Substitutions in a nanobody designed against bacterial peptide deformylase

The nanobody covers a patch of peptide deformylase formed by the enzyme's N-terminus, one face of a helix and a proline-rich loop. All structures and binding outcomes here are computed predictions, not measurements.

Target sequence: MTLRSILIHPDPRLKKVCDPVAQIDDDLRALADDMLATMYDAPGVGLAAPQVGVMRRVLVMDCVKDLKAPPRPMVLINPEVTWSSAETSTYEEGCLSIPEQYADVTRPAEVRVRWLGLDGKLHEEGFEGLWSTCVQHEIDHLNGKLFIDYLGPLKRQMITRKMEKLKREMARA

Starting nanobody: EVQLVESGGGLVQTGDSLRLSCAASGSSSRLIIAAWFRQAPGKQRELVARVIGNTKTDYADFAKVRFTISRDTAKQTVYLQMSSLRPEDTAVYYCAVTDTRGGYWGQGTQVTVSS

The two are predicted to dock like this:
């Protein structure tokens, strides 16, 4: 089990539409393990495969915030939103690929998602609250979309310039 | 399904050391998080320490100096070394682990520290 490097915006891989997973094999299981470990280590509540440089339709999440509650890691393969509520909610979102930047994003308040599990079975579940925001955020990554794409062009450009500066600093360190 | 068995608890004196062990068994694969929690009578469960992957450790403030979490991946075992025990460390100590399928808890082991 290996921690993976998280790609930082801007990076062309963060803008690509990821390929469906055809089979659940040992490489996919190892990727899921690495992605969960990387997500927890960062720390974060969600991570999508393109953020670690893998262009496959796999995401992981665990939105349990209470350290007294059991963790609930989820691995979603080929996830698909099957229903979205007309009601919306607004959350202050961040992203492991866009460090220290946060913005309000409005999304459907509830969604239903269908996915392939590591058990090889199809699952379908309703998500609400932070879980709804998180799963939609991670599915967007699989389609080359970042939360900053919901912002006005000036704010998106300002965030992008900050990330370019950060990346120059990381390259000198 | 992962099953967890804690051991090493007991009655000790103030200032003593104990090592708690947690053996994971069943159809488990790789454990992504291993942790110890504790719950004193009448109090809420609280994190003591955790290890993420093989190397990153986090400790509660009360544990940072006196307790050490470690794991033996070959044995699928998680340890909590507790030193300089105090009466306020009296609690049921729970092992918790996480893999790709979910989070799992042990049944707990009692640690009682007398003055």

Numbering is sequential along each chain rather than following an antibody scheme. Each round makes two substitutions in the current lead, initially the starting nanobody, and compares the variant with that lead.

Round 1 combines I52L in CDR2 with T98A in CDR3. Ile52 rests against target Tyr40 and Asp41, and Thr98 against target Pro71 and Pro73. The predicted outcome for engagement of the target is a loss. The variant cannot be placed reliably, so its contacts are unknown. Altered branching at 52 or a smaller side chain at 98 could loosen the fit.

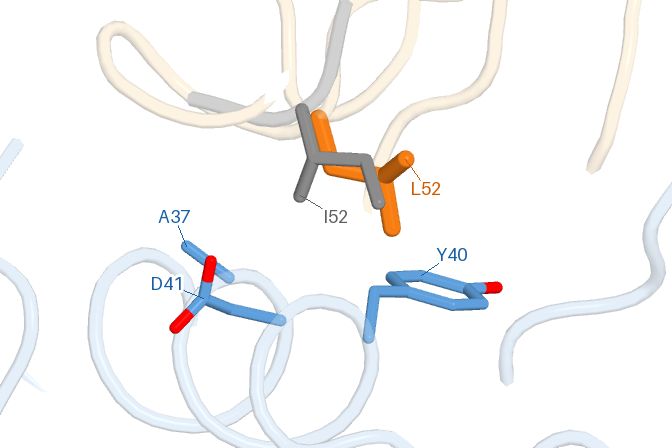
I52L overlaid on the lead's pose near target Ala37, Tyr40 and Asp41, with the old side chain gray, the new one orange and target residues blue. Each close-up shows one of several predicted models, with close polar atoms joined by dashes; the description keeps to bonds found in a majority of the models.

Round 2 introduces G53L in CDR2 and D99N in CDR3. Gly53 only grazes target Met1, as Asp99 does target Pro73. The variant's predicted binding underperforms the current lead, and no dependable pose emerges. Such marginal contacts do not explain the loss, although replacing glycine can restrict a loop's shape.

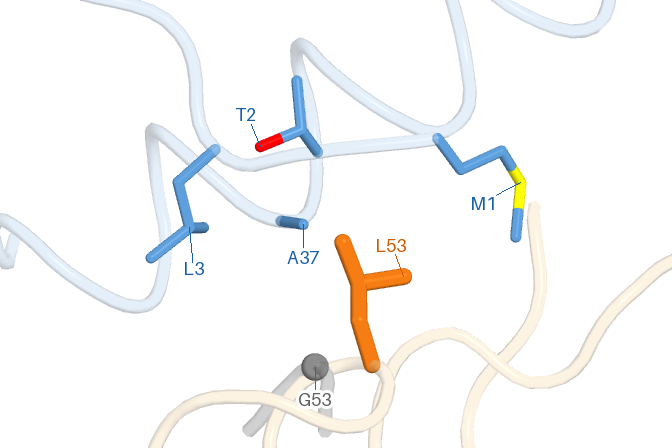
G53L beside target Met1, Thr2, Leu3 and Ala37.

Round 3 pairs I32K with D99M. Ile32 in CDR1 nestles among target Met1, Leu36, Ala37 and Tyr40, while Asp99 skims target Pro73. The pair leaves the nanobody a weaker binder in the model, with its placement uncertain. Putting a charge into the largely nonpolar surroundings of Ile32 is a plausible cost, though D99M may contribute.

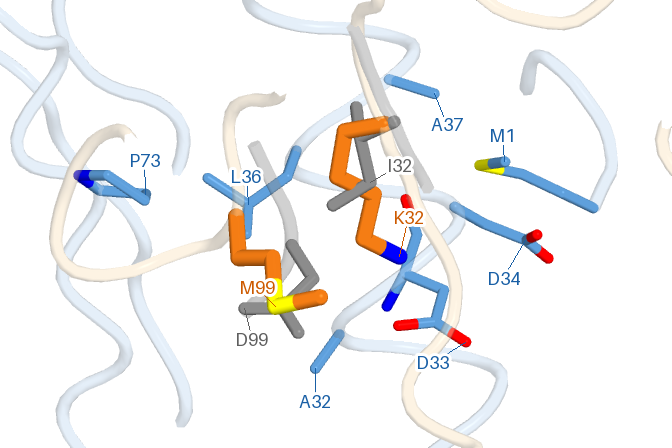
I32K and D99M overlaid on the lead's pose near target Met1, Leu36, Ala37 and Pro73.

Round 4 makes R30P in CDR1 and G103D in CDR3. Arg30 lies against target Met1, and Gly103 brushes target Pro71 and Pro73. Predicted binding after these substitutions is weaker, and the complex is poorly defined. Proline may alter CDR1, or aspartate may sit badly beside the target's nonpolar rings.

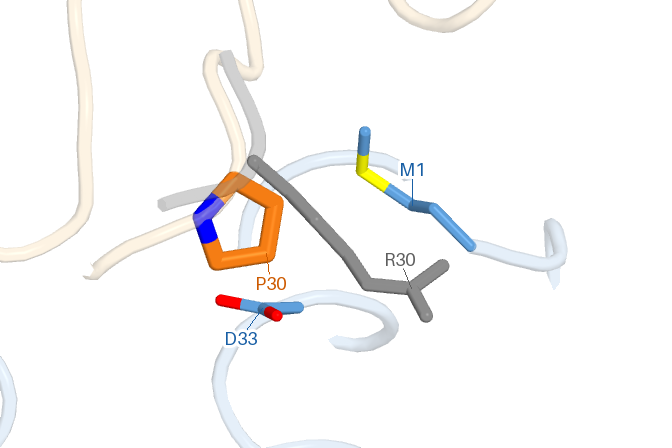
R30P overlaid on the lead's pose near target Met1 and Asp33.

Round 5 combines R30P with N54L in CDR2. Arg30 contacts target Met1, which Asn54 only just reaches. The predicted outcome is an improvement, and this variant becomes the current lead. Pro30 now sits against target Asp33, while Leu54 still only grazes Met1. Proline may stiffen CDR1 and leucine may suit the nonpolar N-terminus, but neither is tested alone. Since proline is tolerated here, G103D becomes the likelier liability in round 4.

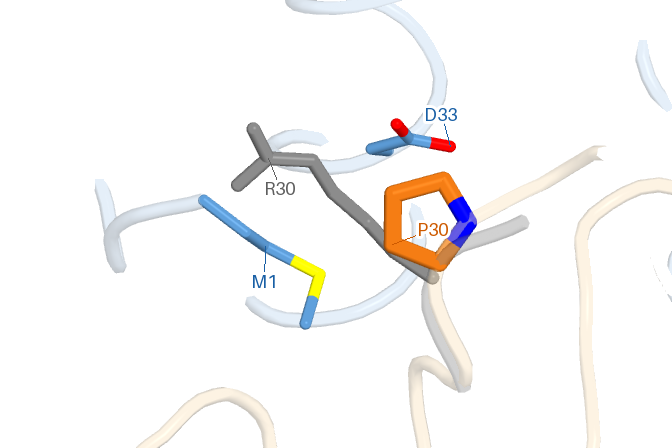
R30P beside target Met1 and Asp33.

Round 6 makes R50I and I52L, both in CDR2. Arg50 has a glancing contact with target Tyr40, and Ile52 lies against target Ala37 and Asp41. The variant's modelled binding falls far below that of the current lead, without a reliable pose. Leu52 has now appeared in two losses, so its shape may fit poorly, although removing the long, charged arginine could matter as much.

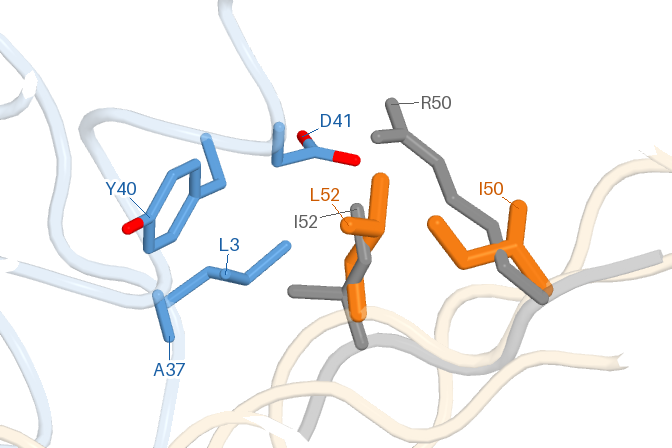
I52L and R50I overlaid on the lead's pose near target Ala37, Tyr40 and Asp41.

Round 7 introduces T98R and G103Y in CDR3. Thr98 contacts target Pro73, and the backbone of Gly103 hydrogen-bonds to that of target Pro71. The pair leaves a binder predicted to be weaker, and its position is unresolved. Two much larger side chains may crowd CDR3 where it closely approaches the target's loop.

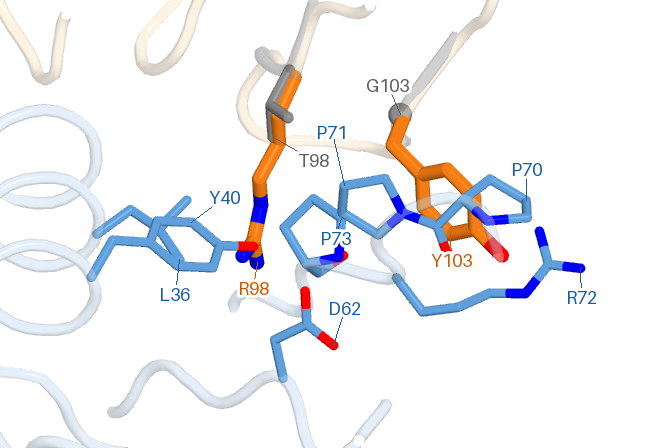
T98R and G103Y overlaid on the lead's pose near target Pro70, Pro71, Arg72 and Pro73.

Round 8 pairs I32N with T100V in CDR3. Ile32 contacts target Met1, Leu36 and Ala37, and Thr100 meets target Leu36 and Leu118. Binding is predicted to be much weaker, and the model settles on no trustworthy arrangement. As in round 3, a polar residue at 32 probably suits the nonpolar patch poorly. Valine keeps threonine's shape but lacks its hydroxyl, which could also count.

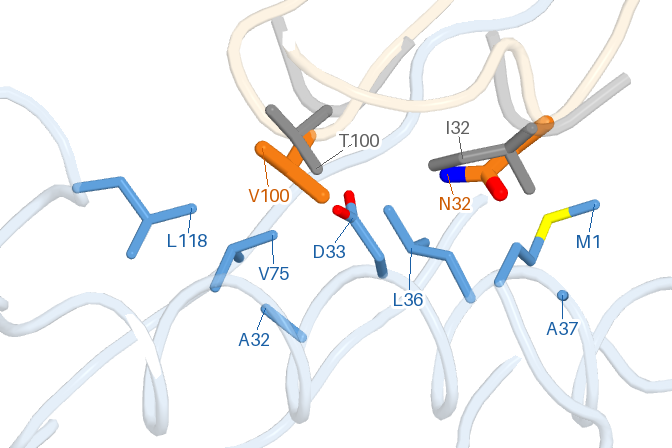
T100V and I32N near target Met1, Leu36, Ala37, Val75 and Leu118.

Round 9 makes I33S in CDR1 and K56D in CDR2. Ile33 leans on target Tyr40, and Lys56 forms a salt bridge with target Asp41. The predicted outcome is a large loss, with no credible pose. Serine gives up nonpolar surface, and aspartate would bring a like charge toward Asp41; either could be responsible.

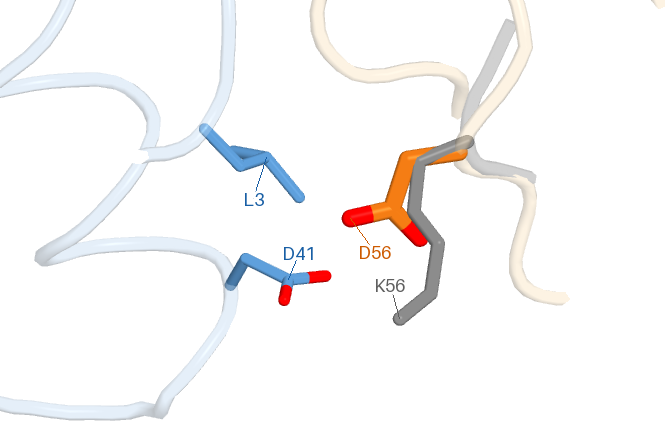
K56D overlaid on the lead's pose near target Leu3 and Asp41.

Round 10 combines I52K with R101Y in CDR3. Ile52 touches target Ala37 and Asp41, while Arg101 lies at the fringe of target Asp119. The variant's predicted binding outperforms the current lead, which it replaces. The nanobody shifts, with Lys52 lying against target Tyr40 and Pro71, and Tyr101 contacting target Leu118 and hydrogen-bonding to target Arg29. Pro30 gains target Met1, and Ile32 trades target Met1 and Ala37 for Asp33 and Tyr40. A hydrogen bond from framework Gln44 to target Lys68 disappears. Lysine's long, flexible chain may reach across the two rings better than isoleucine or leucine can, but the gain belongs to the pair.

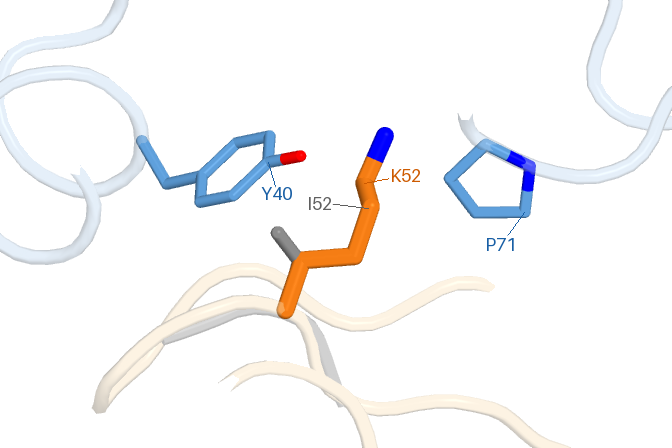
I52K near target Tyr40 and Pro71, with the previous binder overlaid on the new pose.

Round 11 makes L31F in CDR1 and Y101Q. Leu31 grazes target Met1, and Tyr101 engages target Arg29 and Leu118. The pair leaves the nanobody a stronger binder in the model and is carried forward. Phe31 still only skims Met1, and Gln101 gives up the tyrosine's contacts, just brushing target Asp119. Elsewhere, Ile32 gains target Ala37 and Pro73, and Thr100 moves from target Leu118 to Pro73. Both Pro30 and Ile32 leave target Asp33. The new side chains' own contacts do not explain the gain, which may come from this resettling of their neighbors.

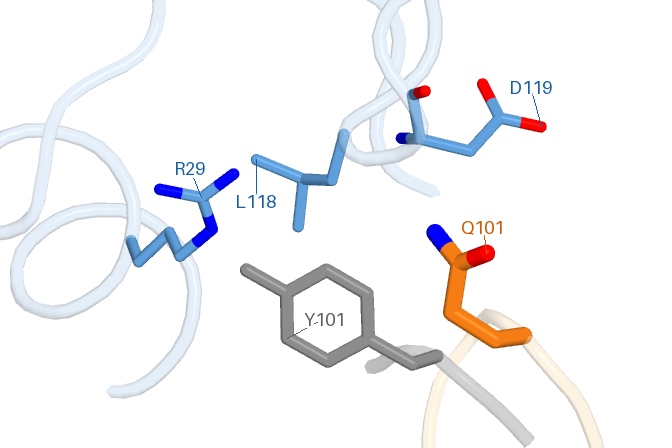
Y101Q near target Arg29, Leu118 and Asp119.

Round 12 pairs the reversion L54N with G103D. Leu54 now rests on target Met1 and Leu3, whereas Gly103 has no persistent contact. Predicted binding is far weaker, and the variant cannot be positioned with confidence. Asparagine probably serves the nonpolar N-terminus less well than leucine, though G103D also accompanied an earlier loss.

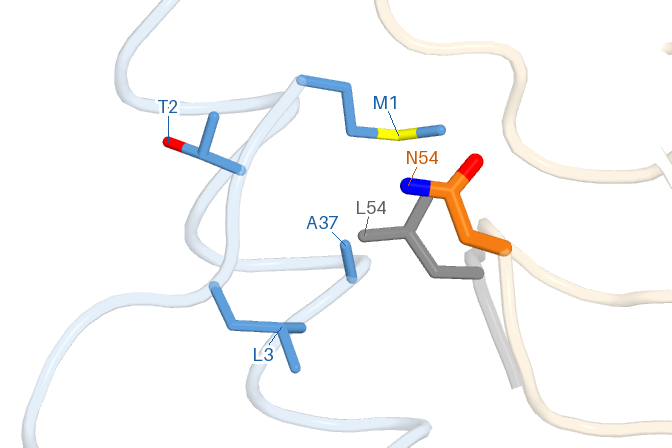
L54N overlaid on the lead's pose near target Met1, Thr2, Leu3 and Ala37.

Round 13 introduces P30F and R50S. Pro30 contacts target Met1, while Arg50 lies against target Pro71 and hydrogen-bonds to the backbone of target Leu67. The computed outcome for engagement is a loss. Phe30 keeps Met1 and adds target Asp33, but Ser50 makes no lasting contact. Serine is probably too short to reach the target's loop, and the extra surface at 30 may not compensate.

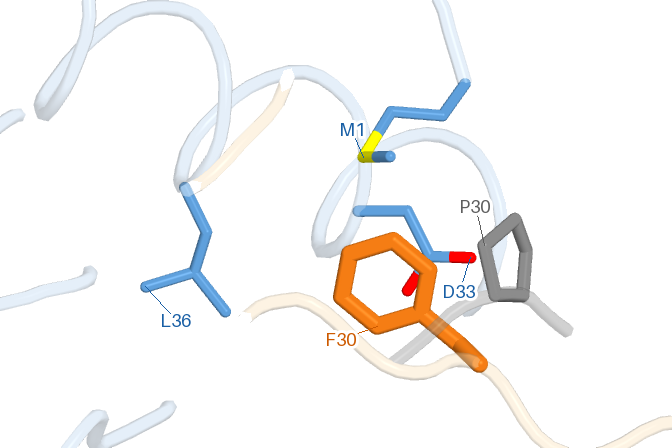
P30F near target Met1, Asp33 and Leu36, with the lead overlaid on the new pose.

Round 14 makes the conservative substitutions I33V and K56R. Ile33 spans target Pro71 and Pro73, and Lys56 lies along target Tyr40. The variant's predicted binding underperforms the current lead. Val33 retains only Pro71, and Thr100 also loses Pro73, while Arg56 keeps Tyr40 and adds target Pro43. A thinner hold on Pro73 is a plausible cause, although the arginine's effect is not separated.

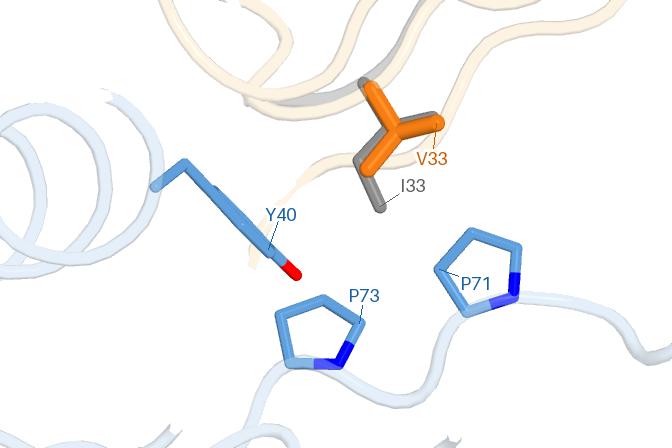
I33V near target Tyr40, Pro71 and Pro73.

Round 15 combines L54N with K56R. Leu54 covers target Met1 and Leu3, and Lys56 contacts target Tyr40. The pair leaves a binder predicted to be much weaker. It adopts a different pose, in which Asn54 hydrogen-bonds to the backbone of target Asp41 and Arg56 has no consistent partner. Both reversions at 54 accompany large losses, suggesting that leucine helps anchor the lead's pose.

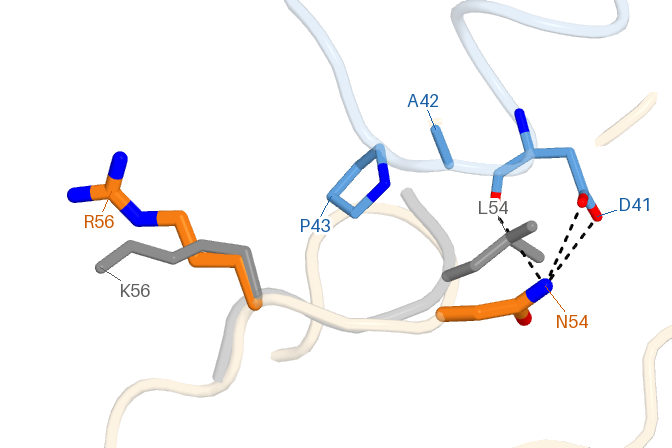
L54N and K56R near target Asp41, Ala42 and Pro43, with the lead overlaid on the new pose.

Round 16 makes F31T and I33L in CDR1. Phe31 lightly touches target Met1, and Ile33 rests on target Pro71 and Pro73. Modelled binding after these substitutions is far weaker. Thr31 has no stable contact, while Leu33 keeps both prolines and adds target Tyr40. However, Ile32 loses Pro73, and Arg50 and Lys52 both lose Pro71. Leucine's different branching may displace these neighbors, or Phe31 may have been supporting the shape of CDR1.

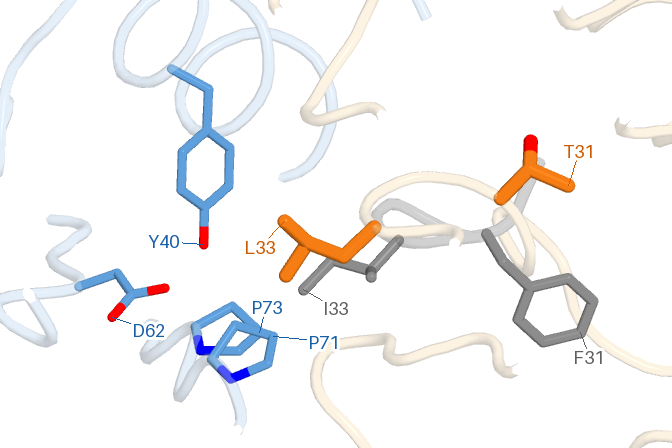
I33L and F31T, shown with target Tyr40, Asp62, Pro71 and Pro73.

Round 17 pairs R50N with T100S. Arg50 engages target Pro71 and the Leu67 backbone, and Thr100 contacts target Pro73. The predicted outcome is a large loss. Asn50 holds no regular contact, and Ser100 merely brushes target Asp33 and Leu118. Pro30 and Ile32 return to target Asp33, Ile32 loses target Ala37 and Pro73, and Lys56 loses target Tyr40. Shortening both side chains appears to release the proline-rich loop, partly undoing the resettling of round 11.

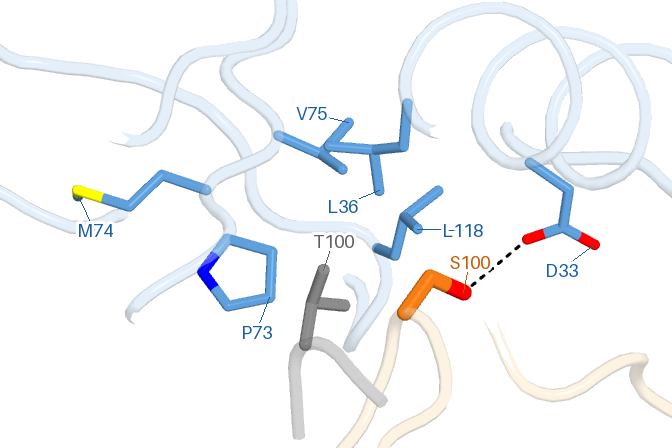
T100S near target Asp33, Leu36, Pro73 and Leu118.

The best design overall is the lead from round 11, which differs from the start by R30P, L31F, I52K, N54L and R101Q. Its interface is modelled with confidence, and its predicted binding is far better than that of the starting nanobody.

Final sequence: EVQLVESGGGLVQTGDSLRLSCAASGSSSPFIIAAWFRQAPGKQRELVARVKGLTKTDYADFAKVRFTISRDTAKQTVYLQMSSLRPEDTAVYYCAVTDTQGGYWGQGTQVTVSS

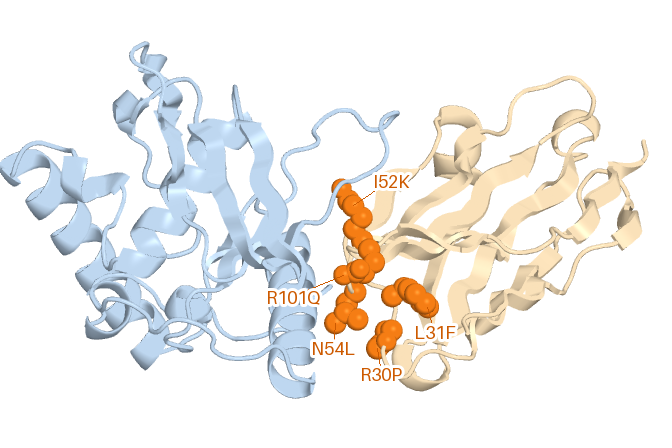
The final complex, with the target pale blue, the binder pale orange and side chains that differ from the start as orange spheres.

The predictions favor a binder that covers the target's helix, proline-rich loop and N-terminus together, largely through nonpolar contact. Because substitutions come in pairs, each positional preference is an inference. In CDR1, isoleucine is favored at 32, against target Leu36, Ala37, Tyr40 and Pro73, and at 33, against target Pro71 and Pro73. The target's N-terminus appears to suit nonpolar partners, with Pro30 on Met1 and Leu54 on Met1 and Leu3.

In CDR2, long side chains are favored: Arg50 reaches target Pro71 and the Leu67 backbone, Lys52 spans target Tyr40 and Pro71, and Lys56 lies along Tyr40. Two positions that are never varied complete this face, with Thr55 hydrogen-bonding to target Asp41 and Asp58 contacting target Leu67. In CDR3, the preferred design keeps Thr100 on target Pro73, along with Thr98 and Gly103.

The predictions argue against polar residues at 32 and 54, shorter side chains at 50, leucine at 52, resizing or reshaping Ile33, aspartate or arginine at 56, and bulk or charge at 103. An added contact is not enough by itself, since several variants gain one yet are predicted to bind worse as their hold on target Pro71 or Pro73 slips.